Editing a nanobody against a bacterial antitoxin

The target, an addiction module antitoxin from Pseudomonadota: MKLAWTRRALNDLRRIADHIAADNPTAARALVEDIRPRAMNLQRFPLIGRIGGYQDTRELVVHKNYLLTYRLRGDEVQVLQVWHAAQRRR

The starting nanobody: QVQLQESGGGLVQAGGSLRLSCAASGRIDSRYSAAWFRQTPGKEREFVAAISSSGTQTLYADSVKGRLTISRGNAKNTVSLQMNVLKPDDTAVYYCAAVRTSYNKDYEYWGQGTQVTVSS

Predicted structure:
């Protein structure tokens, strides 16, 4: 399957990385470098995420306390959001 | 630990059927999603079908929709691929995989493959 990142998901990742980098730039870079390969696994294993809170979405844990929300559309896995487990989604 | 072994491959004429099974020596429980892939020589491994950990959701490659059916028996730690209306283009080595994620690592296990050959 193909993996696509929405603009919102890319902005989420950037915002999270910027927030962490204010105190720990090394941890921010490591987070992004951990998340990308975990998300790429969805190309091979699109059903490894649990069913999400919105209809037709799934959630994948990609780092300690961080999740992706994604959906399946045709031959594509679409990453919709990246979020911290303590924050409210939407 | 999970060790996977595929079975049920073989030679079949076009239009025929085969049923592949994937047996685990460990536990494939409600935490693992399962999938089938196939590969022909000189090509990349191709996604065929997947089933969710609960067994309630399935996904198929467009090339196999309506002909192949993935299923799982949670009590027996098995995953099956029913293959109907086989075509010569379905000739490949078929691999099963089981995958579970956690917050700090992924668990990914593969079988050794079983050959399916469809003669015209």
């Amino acid at each position: 399957m193909k993996l696509a990142w929405t603009r919102r998901a890319l902005n989420d990742l950037r915002r999270i990385a910027d927030h962490i980098a204010a105190d720990n730039p090394t941890a921010a870079r490591a987070l992004v470098e951990d998340i990308r390969p975990r998300a790429m696994n969805l190309q091979r294993f699109p059903l490894i995420g649990r069913i999400g809170g919105y209809q037709d979405t799934r959630e994948l844990v990609v780092h300690k306390n961080y999740l992706l929300t994604y959906r399946l559309r045709g031959d594509e896995v679409q990453v919709l959001q990246v979020w911290h487990a303590a924050q409210r989604r939407r | 630990q999970v060790q996977l072994q595929e079975s049920g491959g073989g030679l079949v004429q076009a239009g025929g059927s085969l049923r592949l099974s994937c047996a685990a020596s460990g536990r494939i429980d409600s935490r693992y999603s399962a999938a089938w892939f196939r590969q022909t020589p000189g090509k990349e491994r191709e996604f065929v079908a997947a089933i969710s950990s609960s067994g309630t959701q399935t996904l198929y490659a467009d090339s196999v929709k309506g002909r192949l059916t993935i299923s799982r028996g949670n009590a027996k730690n098995t995953v099956s691929l029913q293959m109907n209306v086989l075509k010569p283009d379905d000739t490949a080595v078929y691999y099963c995989a089981a995958v579970r994620t956690s917050y700090n690592k992924d668990y990914e296990y593969w079988g050794q493959g079983t050959q399916v050959t469809v003669s015209s």

The site centred on a hydrophobic loop of the target carrying Phe45, Pro46, Leu47 and Ile48. Around it lay the helical residues Arg38, Asn41 and Arg44, and strand residues including Arg58 and Leu60. In the starting model, the nanobody surrounded Phe45 with side chains from its framework, CDR1 and CDR3. Its CDR2 covered Leu47, while acidic residues in CDR3 paired with Arg38 and Arg44.

Every structure and binding effect described here was predicted from modelled interfaces, and none was measured. Each mutant was built on the working design, meaning the best one so far, and compared with it. Residues are numbered sequentially along each chain, without an antibody numbering scheme.

Mutant 1. Glutamine 57 to arginine in CDR2, paired with aspartate 106 to glutamate in CDR3, had a negative predicted effect. Gln57 had touched the target's Ile51 and hydrogen-bonded to its Arg58, while Asp106 had made a salt bridge with Arg38 and a hydrogen bond to Asn41. The mutant had no reliable placement on the target. Arginine may have been repelled by Arg58, or glutamate may have been too long for its partners.

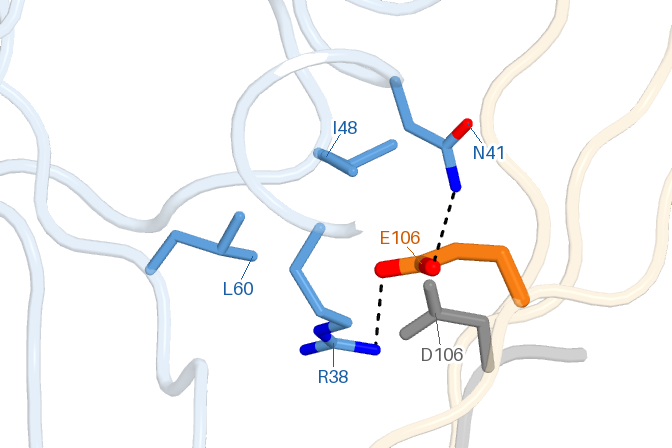
Aspartate 106 to glutamate near Arg38, Asn41, Ile48 and Leu60, with the old side chain gray, the new one orange and target residues blue. Throughout, dashed lines are the polar contacts of just the one model drawn; the description keeps to bonds found in a majority of the models.

Mutant 2. On its own, glutamine 57 to serine underperformed in silico. Serine can still form hydrogen bonds, but it has less reach than the glutamine that had met the target's Ile51 and Arg58. The modelled binding position was too uncertain to show which contacts survived.

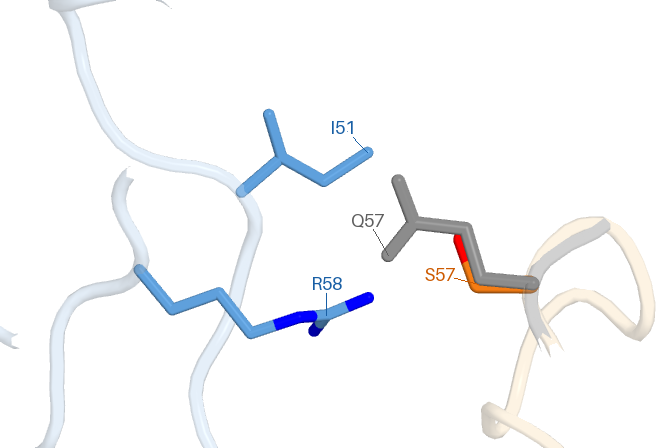
Glutamine 57 to serine, laid onto the earlier pose beside the target's Ile51 and Arg58.

Mutant 3. For serine 102 to methionine, in CDR3, the predicted effect was strongly negative. Ser102 had hydrogen-bonded to the target's Arg38 through its backbone, which methionine could in principle also do. No dependable pose emerged, so the contacts left the loss unexplained, though a bulkier side chain may have altered the loop's shape.

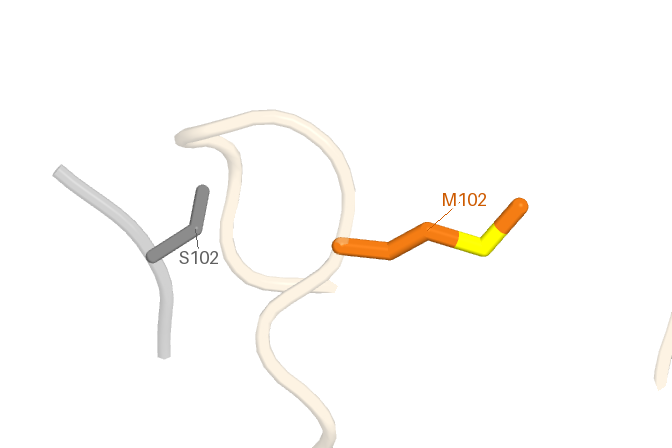
Serine 102 to methionine, laid onto the earlier pose, with no target residue close enough to draw.

Mutant 4. Two CDR2 edits, serine 52 to valine and leucine 59 to methionine, together underperformed in silico. Ser52 had only grazed the target's Leu47, whereas Leu59 had rested against Met1, Pro46, Leu47 and Leu72. Flexible methionine might fill that hydrophobic patch less neatly than branched leucine, but the complex was poorly defined and neither edit could be singled out.

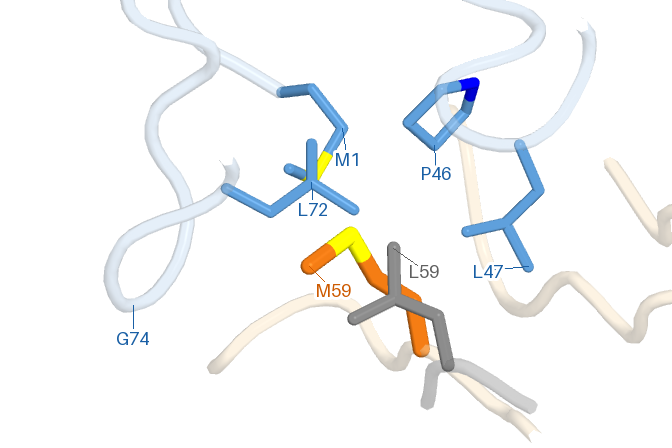
Leucine 59 to methionine among the target's Met1, Pro46, Leu47, Leu72 and Gly74.

Mutant 5. Combining glutamine 57 to arginine with leucine 59 to methionine gave a negative predicted effect. This changed both the CDR2 residue that had bonded to the target's Arg58 and the one covering Pro46 and Leu47, and the nanobody found no convincing position. Both edits had appeared in earlier unfavorable pairs, but never alone.

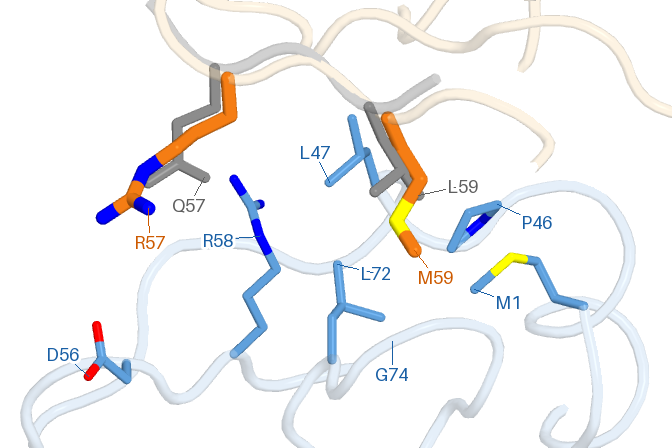
Leucine 59 to methionine and glutamine 57 to arginine, with the target's Met1, Pro46, Leu47, Asp56, Arg58, Leu72 and Gly74.

Mutant 6. Valine 99 to glycine, in CDR3, underperformed badly in silico. The valine had nestled against the target's Phe45 and Ile48, in the middle of the site. Glycine removes the side chain and frees the backbone, so it probably left a hydrophobic gap and a looser loop. No trustworthy pose was found.

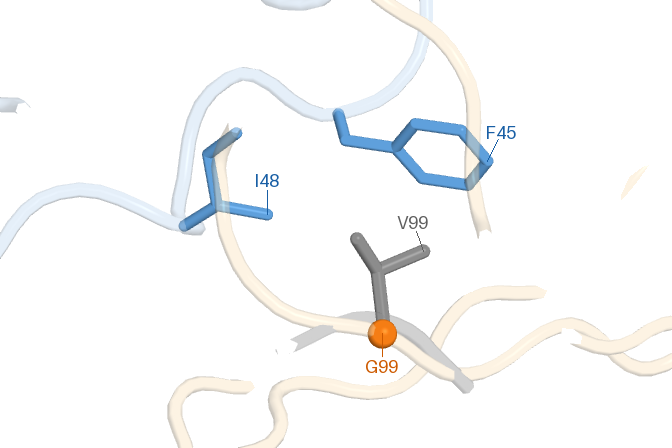
Valine 99 to glycine, laid onto the earlier pose next to the target's Phe45 and Ile48.

Mutant 7. The predicted effect of alanine 50 to leucine in CDR2, with aspartate 106 to asparagine in CDR3, was strongly negative. Ala50 already touched the target's Leu47, so leucine may have lacked room. Asparagine keeps aspartate's shape but lacks the charge needed for the salt bridge to Arg38. Either could have mattered, and the mutant's placement was too doubtful to tell.

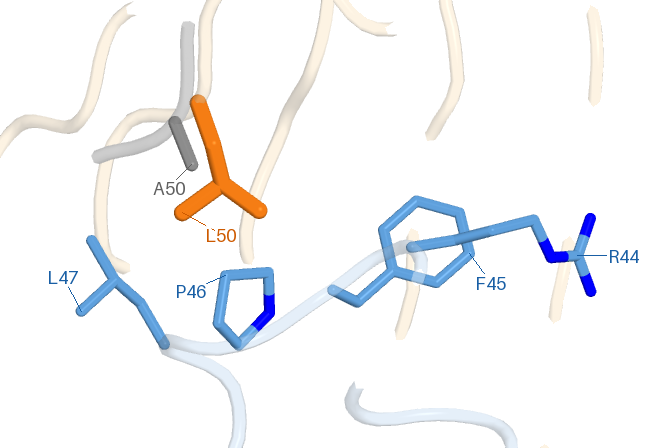
Alanine 50 to leucine beside the target's Arg44, Phe45, Pro46 and Leu47.

Mutant 8. Asparagine 104 to aspartate, in CDR3, outperformed the starting design by a wide margin in silico. Both side chains merely brushed the target's Arg38, and the contact changes lay elsewhere. The nanobody's Tyr103 gained a backbone-to-backbone hydrogen bond with the target's His63, and its Glu108 gained a hydrogen bond to Asn41, although Asp106 stopped packing against Arg38. A negative charge near this basic surface may have helped settle the loop. This became the working design.

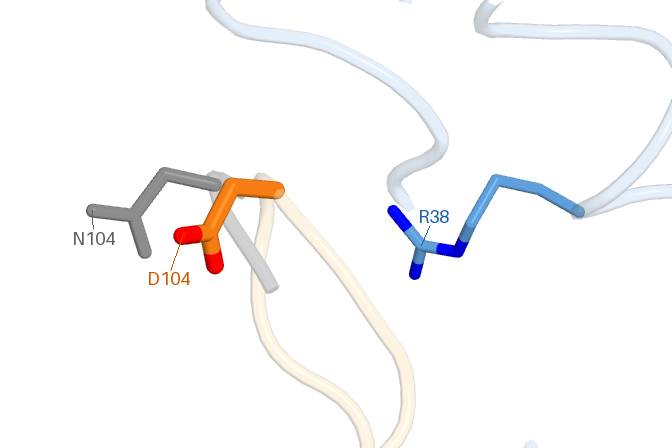
Asparagine 104 to aspartate near the target's Arg38.

Mutant 9. With valine 99 to alanine, the predicted effect was strongly negative. Where valine had pressed against the target's Phe45 and Ile48, alanine only skimmed Leu47, and the nanobody adopted a different pose. As with glycine, the likely problem was too little hydrophobic bulk at the centre.

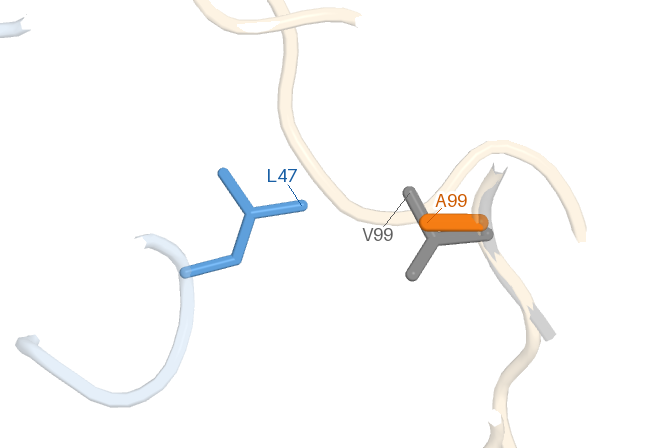
Valine 99 to alanine near the target's Leu47, with the old binder laid onto the new pose.

Mutant 10. Threonine 101 to isoleucine and lysine 105 to glutamate, both in CDR3, fell far short of the working design in silico. Thr101 had hydrogen-bonded to the target's Arg38 and touched Leu60, while isoleucine, with no hydroxyl, lay against Asn41 and Ile48 instead. Lys105 had grazed Arg38, and glutamate made no lasting contact. The nanobody also lost the Tyr103 bond to His63 and the bonds from Asp106 and Glu108 to Asn41, suggesting that the pair disturbed the loop's polar network.

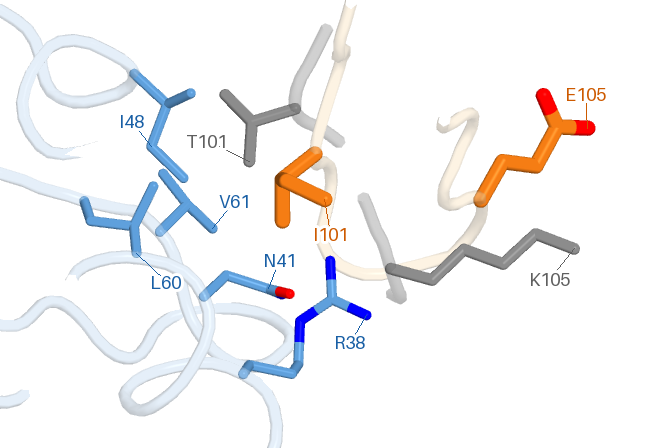
Threonine 101 to isoleucine and lysine 105 to glutamate, with the target's Arg38, Asn41, Ile48, Leu60 and Val61.

Mutant 11. Aspartate 106 to threonine had a large negative predicted effect. The salt bridge to the target's Arg38 and the hydrogen bond to Asn41 gave way to glancing contacts. The nanobody's Tyr103 and Glu108 lost their bonds to His63 and Asn41, and its Ser33 left Ile48. The aspartate therefore seemed to anchor more of CDR3 than its own position.

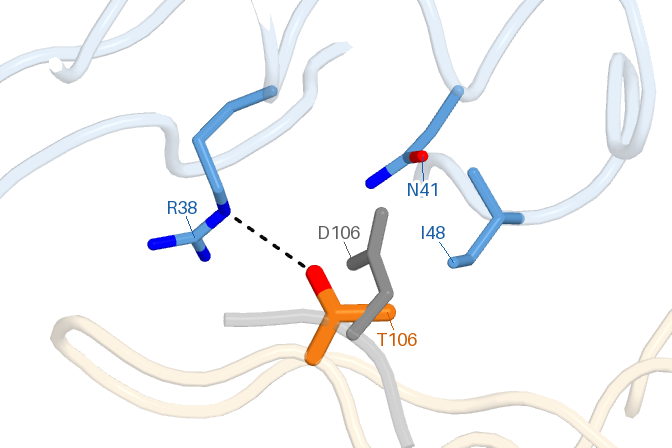
Aspartate 106 to threonine near the target's Arg38, Asn41 and Ile48.

Mutant 12. Together, threonine 101 to asparagine and tyrosine 103 to proline outperformed the working design in silico. Asn101 gave up threonine's bond to the target's Arg38, but packed against Ile48, Leu60 and Val61 and hydrogen-bonded to the Val61 backbone. Pro103 kept a backbone bond to Arg38 and traded tyrosine's His63 and Lys64 contacts for Val61. The nanobody's Asp106 gained Ile48 but lost its bond to Asn41, while its Ser33 and Phe47 came away from Ile48 and Pro46. The amide may have suited the strand edge, and proline may have stiffened CDR3, but neither was tested alone. Both were carried forward.

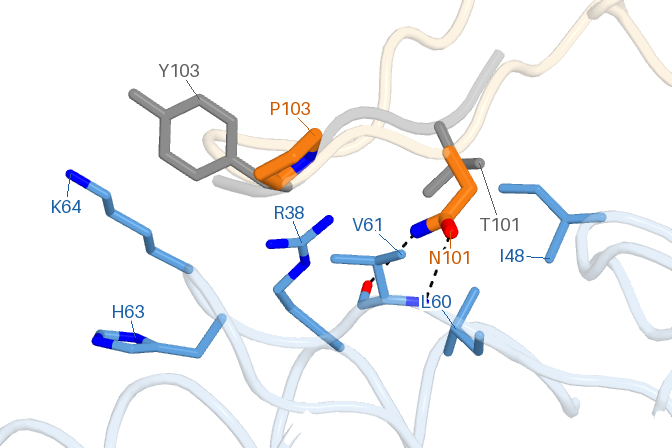
Threonine 101 to asparagine and tyrosine 103 to proline, with the target's Arg38, Ile48, Leu60, Val61, His63 and Lys64.

Mutant 13. Valine 99 to alanine, now on the updated working design, underperformed heavily in silico. Valine had still been packing against the target's Phe45 and Ile48, and without it there was no credible pose. The new contacts with Val61 apparently could not replace that central packing.

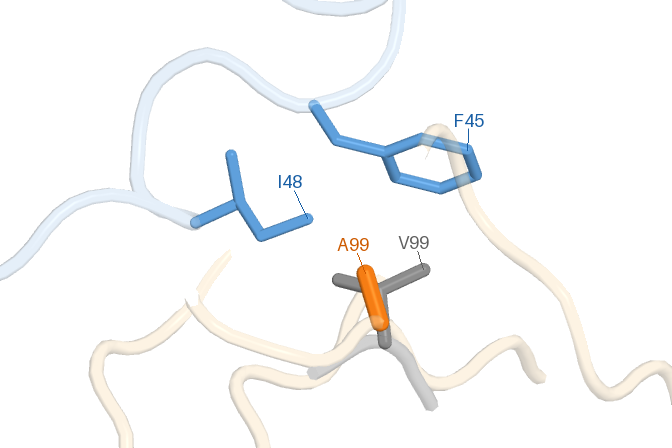
Valine 99 to alanine, laid onto the earlier pose beside the target's Phe45 and Ile48.

Mutant 14. Serine 30 to glycine in CDR1, alongside valine 99 to alanine, had a strongly negative predicted effect. Ser30 had made no persistent contact with the target, and the mutant could not be placed with confidence. Trimming the valine that faced Phe45 and Ile48 had been very costly alone, so little could be learned about position 30.

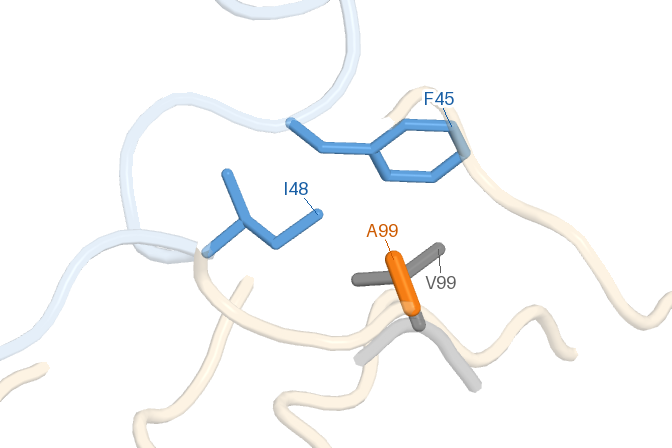
Valine 99 to alanine in the double mutant, laid onto the earlier pose with the target's Phe45 and Ile48.

Mutant 15. Glutamine 57 to serine, with tyrosine 107 to glutamate in CDR3, had an essentially neutral predicted effect. Serine kept the hydrogen bond to the target's Arg58 and also touched Leu47, so a short polar side chain could serve in this model. Neither residue at 107 engaged the target steadily. The working design stayed unchanged.

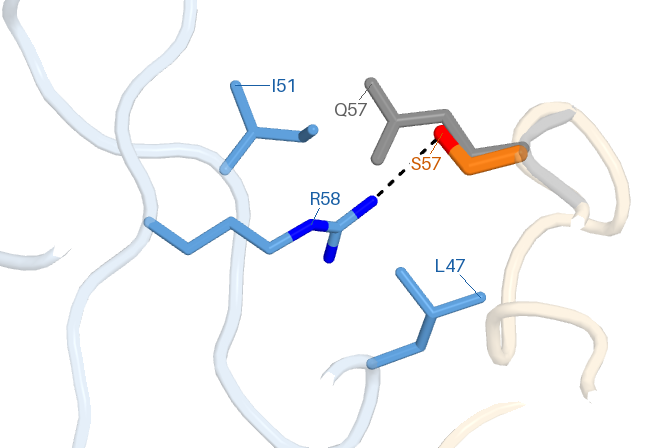
Glutamine 57 to serine near the target's Leu47, Ile51 and Arg58.

Mutant 16. The predicted effect was strongly negative for valine 99 to alanine with serine 102 to threonine. Both positions lost steady contact, giving up the packing on the target's Phe45 and Ile48 and the backbone bond to Arg38. The pose shifted, separating the nanobody's Phe37 from Phe45 and its Asn101 from Ile48 and Val61. Alanine could have accounted for this alone, leaving threonine's role unknown.

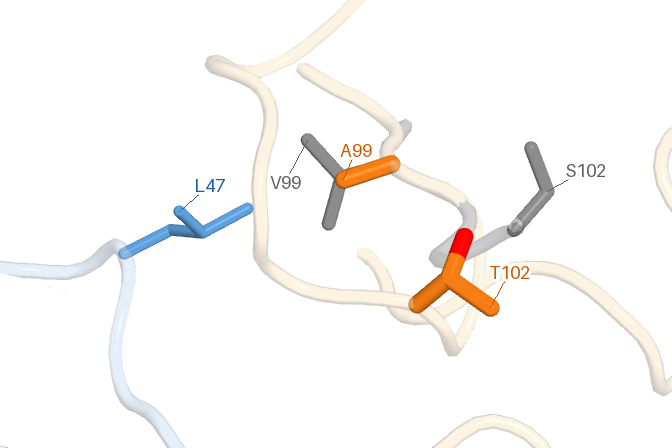
Valine 99 to alanine and serine 102 to threonine, with the target's Leu47 and the old binder laid onto the new pose.

Mutant 17. Glutamine 57 to serine, by itself on the current working design, greatly underperformed in silico. The pose moved, the bond to the target's Arg58 disappeared, and serine just brushed Arg44 and Phe45. Serine thus seemed a less dependable partner for Arg58 than glutamine. The contacts did not explain why it had been tolerated alongside Glu107 in mutant 15.

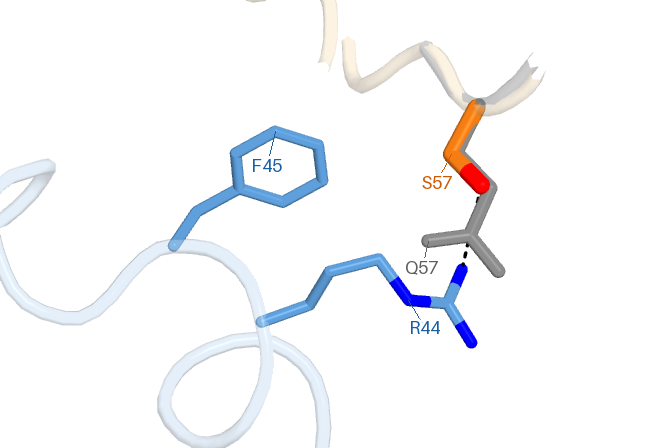
Glutamine 57 to serine near the target's Arg44 and Phe45, with the old binder laid onto the new pose.

Mutant 18. Aspartate 106 to threonine plus tyrosine 107 to glutamate had a negative predicted effect. Threonine hydrogen-bonded to the target's Arg38 and Asn41 and packed against the latter, but the salt bridge and the Ile48 contact were gone. Position 107 remained uninvolved. The nanobody's Ser33 regained Ile48 and its Asn101 bonded to Arg38, while Ala35 lost Phe45 and Asn101 stopped packing on Val61. Neutral hydrogen bonds apparently did not make up for the charge pair and the lost packing.

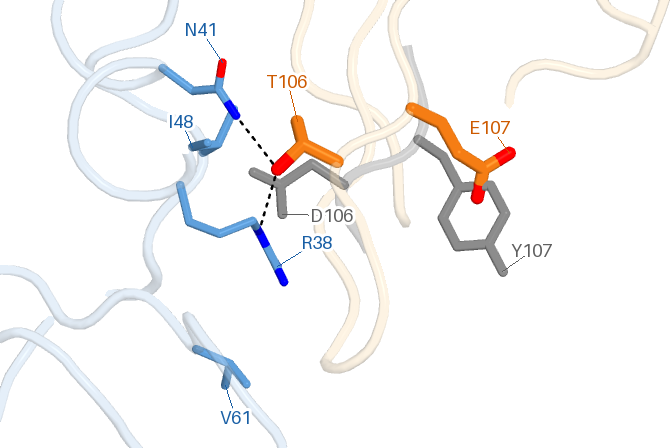
Aspartate 106 to threonine and tyrosine 107 to glutamate, with the target's Arg38, Asn41, Ile48 and Val61.

The best design overall was mutant 12, which carried asparagine 104 to aspartate, threonine 101 to asparagine and tyrosine 103 to proline. It far outperformed the starting nanobody in silico, and its interface was modelled with confidence.

Its sequence: QVQLQESGGGLVQAGGSLRLSCAASGRIDSRYSAAWFRQTPGKEREFVAAISSSGTQTLYADSVKGRLTISRGNAKNTVSLQMNVLKPDDTAVYYCAAVRNSPDKDYEYWGQGTQVTVSS

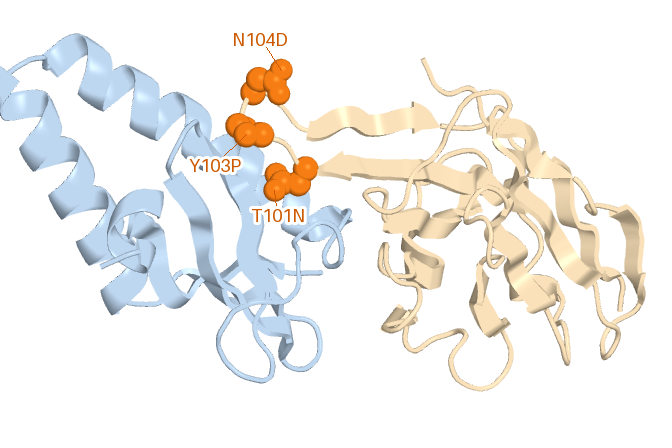
The final complex, with the target pale blue, the nanobody pale orange and side chains that differ from the start as orange spheres.

The predictions favored, first, a snug hydrophobic cover for the target's Phe45, supplied largely by the nanobody's Ala35, Phe37, Ala97, Val99 and Trp110. Val99, which also reached Ile48, was the clearest requirement, since every mutant that shrank it did far worse. Ala50 and Leu59 extended the cover over the target's Leu47, Pro46 and Met1, although their replacements were tested only in pairs.

Around that core, the predictions favored polar partners for the target's arginines: Asp106 for Arg38, Glu108 for Arg44 and Gln57 for Arg58. Within CDR3 they favored aspartate at 104, along with Asn101 and Pro103 as a pair against the target's Val61, while the backbone at 102 and 103 held Arg38. Extra negative charge was no general recipe, as neither mutant 10 nor those with Glu107 improved on the working design. The changes to avoid, on this computed evidence, were shrinking Val99, removing the charge at 106, putting bulky methionine at 102 and shortening Gln57 on its own.